Target, a bacterial winged helix-turn-helix transcriptional regulator: MQADKIYRVLANAHRLQILEWLKSPTAHFQPQVDGDLVEDGVCAVLIAEKLGLTASTLSEHMRLLVDAGLVSTKKIKQWTFYRRDEQTIASIAKRLAEDL

Starting design, a 64-residue minibinder: SEKEIVRIFDETLAEIEVKLAEAAANLPPDRKENTEEDLRIFEAMFKKLRRKVREYRRRAAAAQ

Backbone model:
Amino acid sequence: MQADKIYRVLANAHRLQILEWLKSPTAHFQPQVDGDLVEDGVCAVLIAEKLGLTASTLSEHMRLLVDAGLVSTKKIKQWTFYRRDEQTIASIAKRLAEDL
Amino acid sequence: SEKEIVRIFDETLAEIEVKLAEAAANLPPDRKENTEEDLRIFEAMFKKLRRKVREYRRRAAAAQ
């Protein structure tokens, strides 16, 4: 079980805020030129801008979220878009609840 | 149901986000490492999640 790794990823305000925003991207981000906010996800530029973070710091947060399975990616042209991985999140939530 | 457990999980994350943001208010926004306070707040989050799931299961069992 990778519970310790998941806990460390979740113990960060920015990463939790990203997960919250990605639940309803249209409520939190403006329309994108490429990529649909719902179908494709939110590009890193919009997320970094909203958090006031450098591209490098945001990239590390997203890498941690993706590695933990909480977020998935989609590439359209040269852009990477991020969505909540709802199937994996459901599995994690269920596993944490059942292992208690 | 699985949907309710996911809702409890997300609700708990939203509550803890507020606490983590308060703890980070005077820290550099570009920091990469978790602080000891972040880990303590996360531990409280885990305990709260366990309590909420246990309560949900108790109520669901009583409704059968």

The binder started as two helices joined by a loop. Helix 1 lay across a largely nonpolar target surface including L10, L16, I89, A93 and L96, with binder D10 forming a salt bridge to target R84. The loop reached target R15, T57 and E60, while helix 2 covered target Y7, A11 and A97. All structures and outcomes here came from computer prediction, with nothing measured at the bench. Each trial was built on the best design so far, called the reference, and residues are the binder's unless marked as the target's.

Given D30->L in the loop, the variant was expected to fall short of the reference in binding. D30 had hydrogen bonded to target T57 and the backbone of target T54, which a leucine side chain cannot do. That loss was a plausible cause, although the variant could not be placed reliably.

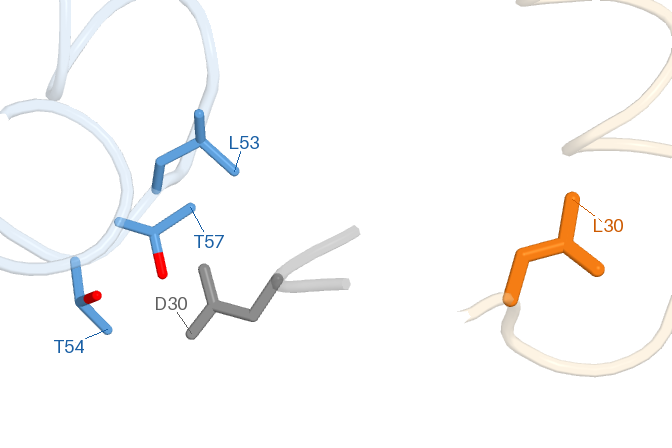
D30->L laid onto the earlier pose, with the old side chain gray, the new one orange, and target L53, T54 and T57 blue. Dashes in these pictures mark polar contacts in a single prediction; some don't hold up in repeat predictions, and the text doesn't count them.

The binder bearing L13->W in helix 1 was predicted to stick far worse than the reference. Leucine had rested against target L10 and L16. No trustworthy pose emerged for tryptophan, but its large double ring probably needed more room than this spot offered.

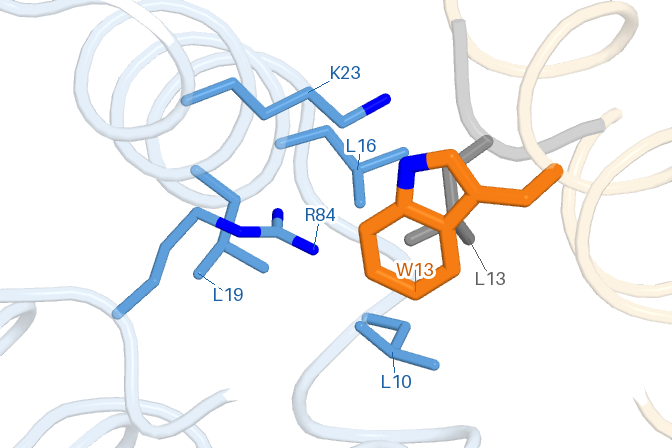
L13->W with target L10, L16, L19, K23 and R84.

The modelled interaction of the A24->E variant gained strength, making it the new reference. Alanine, late in helix 1, had made no consistent contact. Glutamate reached target A13 and hydrogen bonded to its backbone. Backbone NH groups near the start of a helix often lack partners, which may explain why a carboxylate suited this spot.

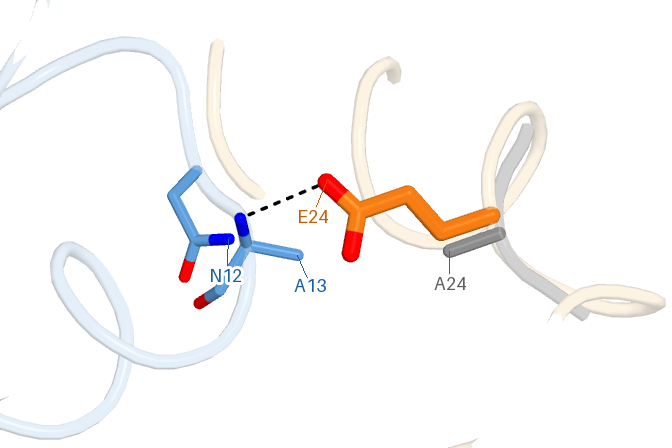
A24->E with target N12 and A13.

With F46->M in helix 2, the variant was expected to surpass the reference, and the edit was kept. Phenylalanine had touched target L96 in the reference, whereas methionine touched both target Y7 and L96. Nearby, R50 gained hydrogen bonds to target Y7 and the target L96 backbone. The flexible chain may have let helix 2 settle better, even as F9 and L13 lost contact with target L10.

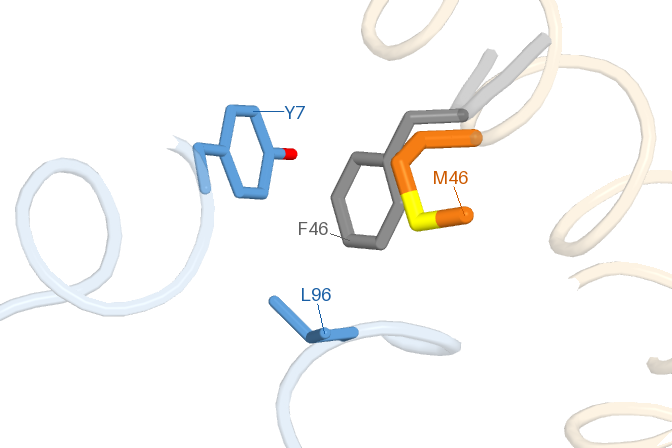
F46->M with target Y7 and L96.

The binder carrying F42->L and R50->M, both in helix 2, was predicted to hold on far worse than the reference. Leucine retained the ring's contacts with target Y7, L10 and A11. Methionine lay against target L96, A97 and L100, but gave up arginine's salt bridge to target D99 and its hydrogen bonds to target Y7 and the backbone of target L96 and E98. Those losses looked the likelier cause, though the pairing left the blame uncertain.

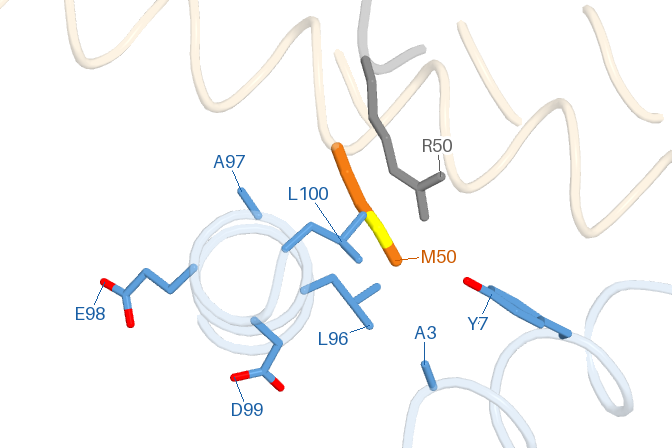
R50->M with target Y7 and the stretch from L96 to L100.

The computed interaction of the L13->F variant lost strength against the reference. Phenylalanine kept leucine's contact with target L16 and added target L10, but along helix 1, I5, V6 and F9 lost target K94, A90 and I89 respectively. Together with the tryptophan result, this suggested that bulk here disturbed the seating of the helix.

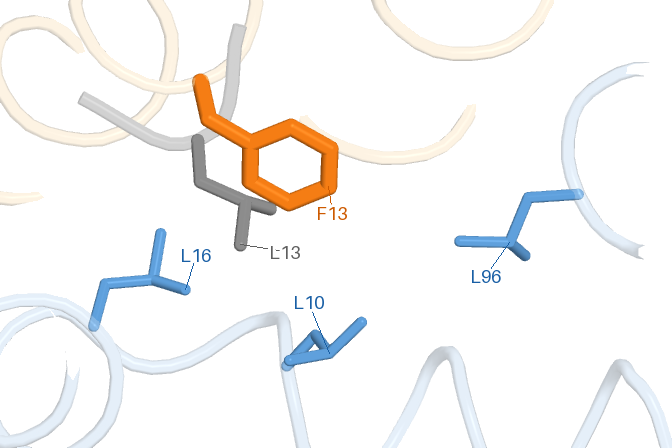
L13->F with target L10, L16 and L96.

Given R50->Y, predicted binding fell below the reference. Tyrosine touched only target L100, replacing arginine's hydrogen bonds and its salt bridge to target D99, and neighboring L49 came away from target L96 and A97. The target's acidic tail and backbone carbonyls apparently favored a long, positive hydrogen bond donor.

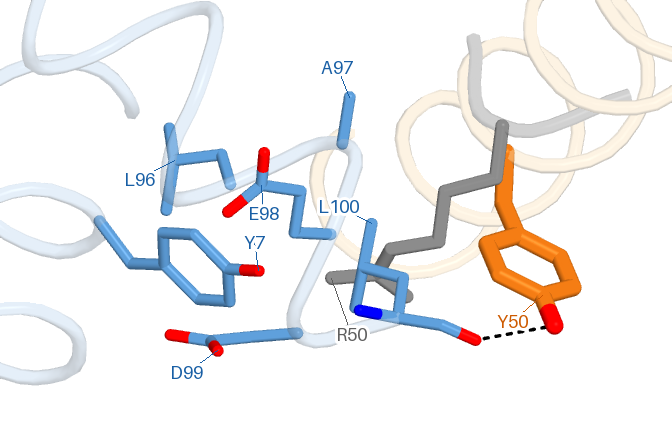
R50->Y with target Y7, L96, D99 and L100.

The binder bearing D38->P in helix 2 was modelled as sticking less well than the reference. Proline made fuller contact with target A11, which aspartate had only grazed, but E24 lost its hold on target A13 and K32 left target E60. Proline restricts the backbone and lacks an amide hydrogen, so it may have shifted the adjoining loop.

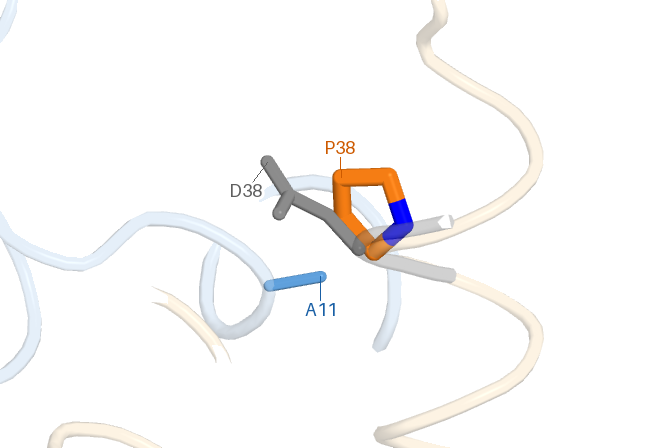
D38->P with target A11.

The interaction made by the E24->H variant was predicted to weaken. Histidine merely brushed target A13, and glutamate's hydrogen bond to that backbone disappeared. With both alanine and histidine trailing glutamate, a flexible, negatively charged acceptor seemed the best match here.

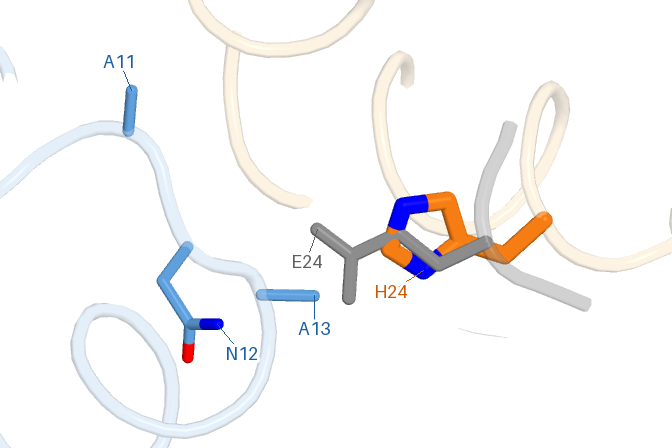
E24->H with target A11, N12 and A13.

With L20->T in helix 1, the variant was expected to trail the reference. Leucine had spanned target A11, N12 and A13, while threonine reached only the last of these. The shorter, more polar side chain probably covered too little surface, and new loop contacts with target T57 and H61 did not make up the difference.

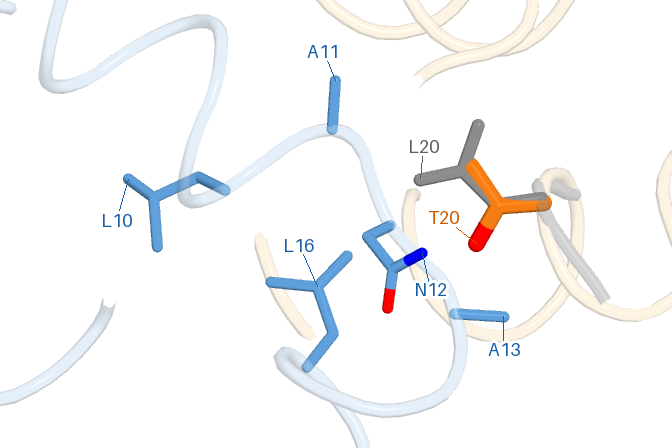
L20->T with target A11, N12, A13 and L16.

The binder bearing R31->L in the loop was predicted to stick about as well as the reference, which stayed unchanged. Both side chains only skimmed target N12 and H61, so removing the charge presumably had little interaction to disturb.

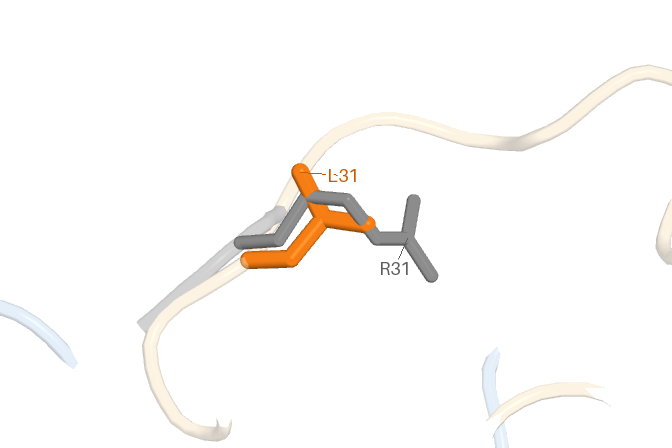
R31->L, with no target residue near enough to be drawn.

The modelled interaction of the variant combining L13->I and L39->Y roughly kept the reference's strength, and neither edit was retained. Isoleucine touched target L16 as leucine had, consistent with a site suited to that size. In helix 2, tyrosine preserved the contact with target R8 and added target A11, with no net benefit for the pair.

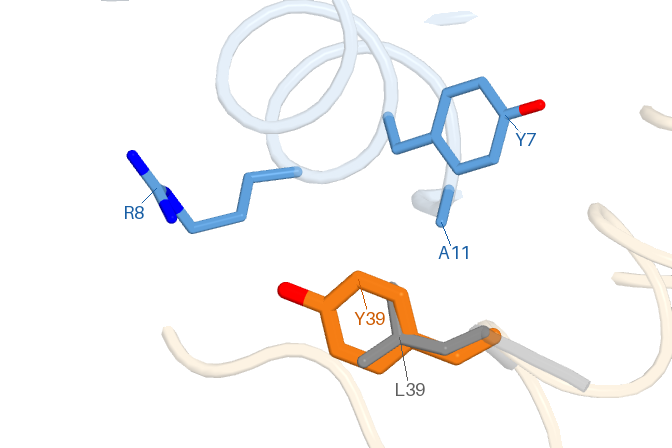
L39->Y with target Y7, R8 and A11.

Given E17->R in helix 1, the variant was expected to outdo the reference, and it took over that role. Glutamate had lain against target L16 and Q17. Arginine kept both, reached target A13, hydrogen bonded to target Q17 and formed a salt bridge with target E20. Offering a positive charge to that acidic residue was the likely benefit. Salt bridges also appeared from D10 to target K23 and from E33 to target R15, although E24 let go of target A13.

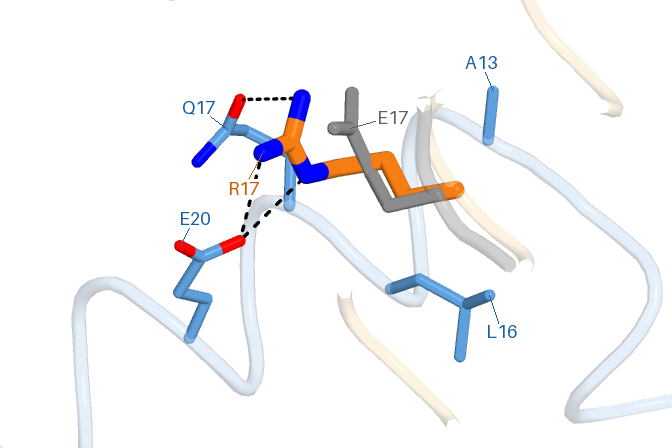
E17->R with target A13, L16, Q17 and E20.

The binder carrying E2->P and E43->N was predicted to grip less well than the reference. At the start of helix 1, glutamate had touched target A90 and formed a salt bridge with target K94, whereas proline made no lasting contact. Position 43 in helix 2 touched target Y7 either way. The missing charge pair was the more visible suspect, but neither edit was tested alone.

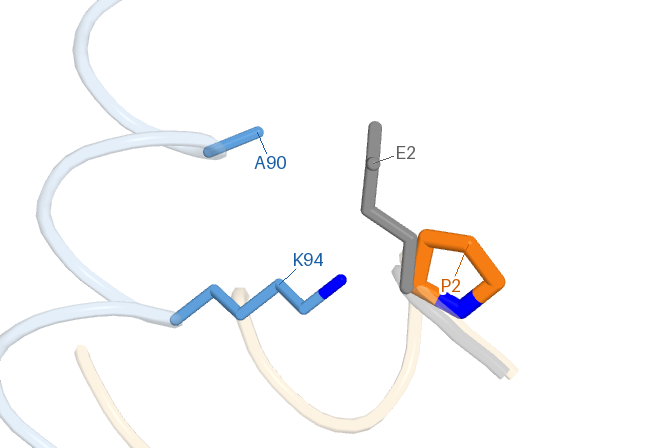
E2->P with target A90 and K94.

The computed interaction of the M46->E variant was weaker than the reference's. Glutamate stayed against target Y7 and even hydrogen bonded to it, but lost methionine's contact with target L96. That bond probably could not repay the cost of stripping water from a charge in a greasy patch.

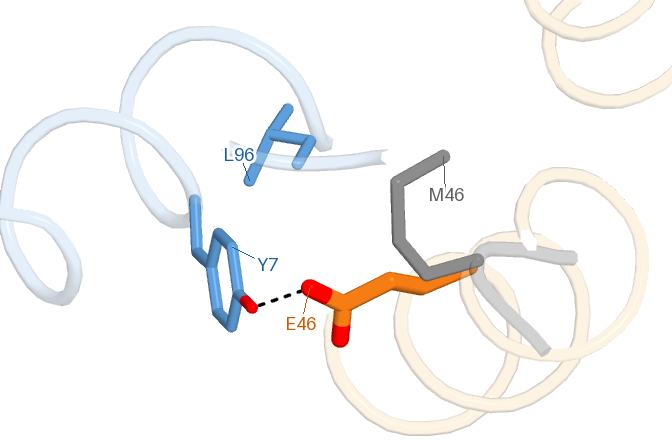
M46->E with target Y7 and L96.

Given F9->V and A14->E in helix 1, expected binding fell far short of the reference. Phenylalanine had bridged target I89, A93 and L96, while valine reached only target A93. Glutamate put a negative charge beside target E20, which alanine had scarcely touched. Lost hydrophobic packing and charge repulsion could both have contributed, and this trial did not separate them.

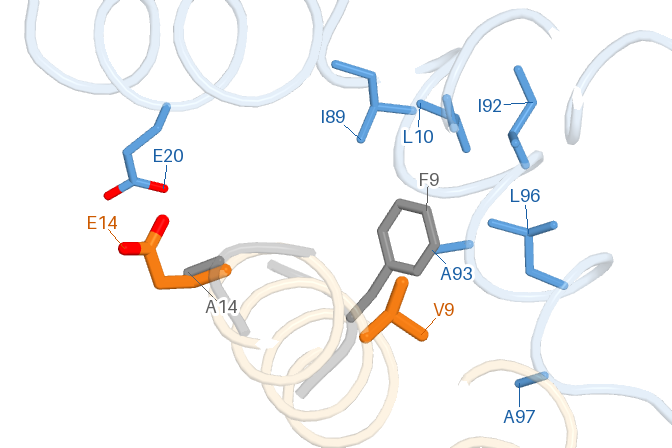
F9->V and A14->E with target E20, I89, A93 and L96.

The binder bearing L49->F in helix 2 was predicted to hold about as well as the reference, so the reference stood. Phenylalanine kept leucine's contacts with target L96 and A97 and extended to target A93. There seemed to be room for a ring, but little reward for it.

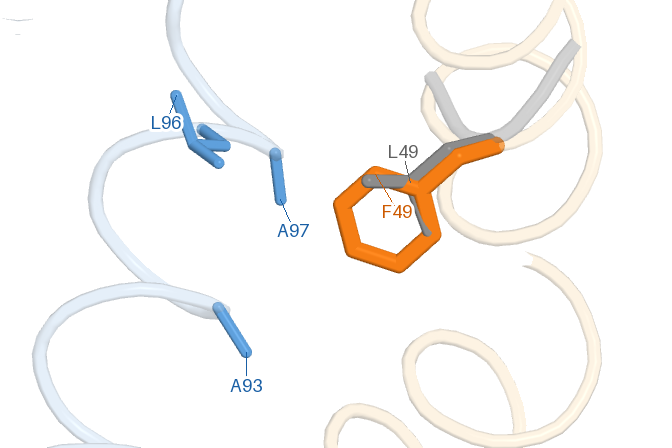
L49->F with target A93, L96 and A97.

The modelled interaction of the variant pairing K32->V with L49->F gained strength over the reference, and both edits were carried forward. In the loop, lysine had only grazed target N12. Valine nestled against target E60 and H61, and its backbone hydrogen bonded to target R15. F49 touched target L96 and A97 as leucine had, and E24 regained target A13. Since L49->F alone had been neutral, the gain pointed to valine, by itself or together with the ring. Its branched side chain may have steadied the loop.

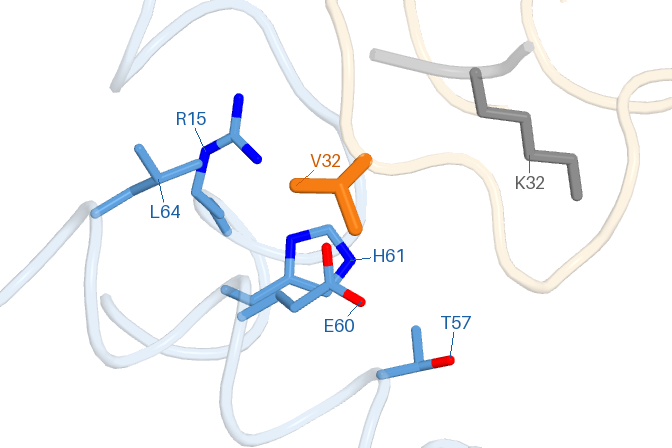
K32->V, with the old binder laid onto the new pose, beside target R15, E60 and H61.

With L39->V and F42->M in helix 2, the variant was expected to roughly equal the reference, and neither edit was kept. Valine gave up leucine's contact with target R8 and just brushed target A11. Methionine covered target Y7, L10 and A11 as phenylalanine had, suggesting that this patch did not strictly require a ring.

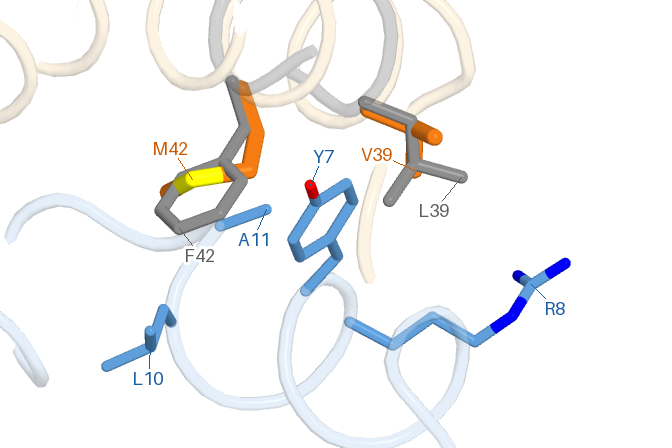
F42->M and L39->V with target Y7, R8, L10 and A11.

The best design overall carried E17->R, A24->E, K32->V, F46->M and L49->F, and was predicted to bind far better than the start.

Its sequence: SEKEIVRIFDETLAEIRVKLAEAEANLPPDRVENTEEDLRIFEAMMKKFRRKVREYRRRAAAAQ

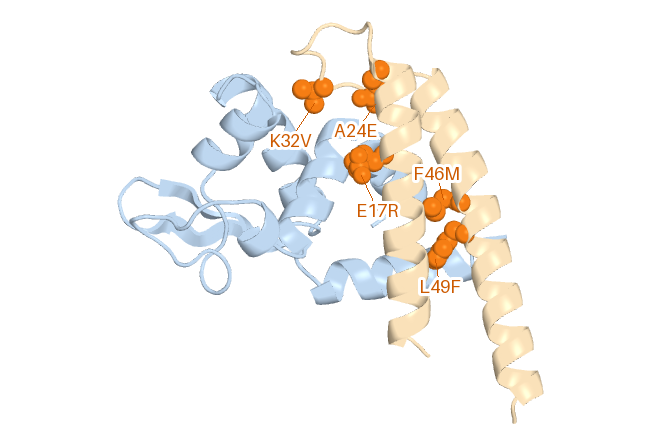
The whole final complex, with the target pale blue, the binder pale orange, and side chains that differ from the start as orange spheres.

For this target, the predictions favored a nonpolar center with carefully sized side chains. That meant a large hydrophobe at binder position 9 against target I89, A93 and L96, a leucine-sized residue at 13 against target L16, and leucine's reach at 20. Near target Y7, they favored phenylalanine or perhaps methionine at 42, and flexible, uncharged methionine at 46.

Around that center, they favored matched polar partners: arginine at 17 for target E20, arginine at 50 for the target's tail, and glutamate at 24 for the target A13 backbone. Acidic residues at 2 and 10 paired with target K94 and with target K23 and R84, though neither position was tested in isolation. The loop did best with aspartate at 30 and valine at 32, while positions 31, 39 and 49 tolerated the changes tried. The predictions argued against aromatic bulk at 13, proline at 38, a negative charge at 46, and trading away the hydrogen bonding side chains at 24, 30 or 50. Less certainly, they also argued against shrinking position 9 or placing an acid beside target E20.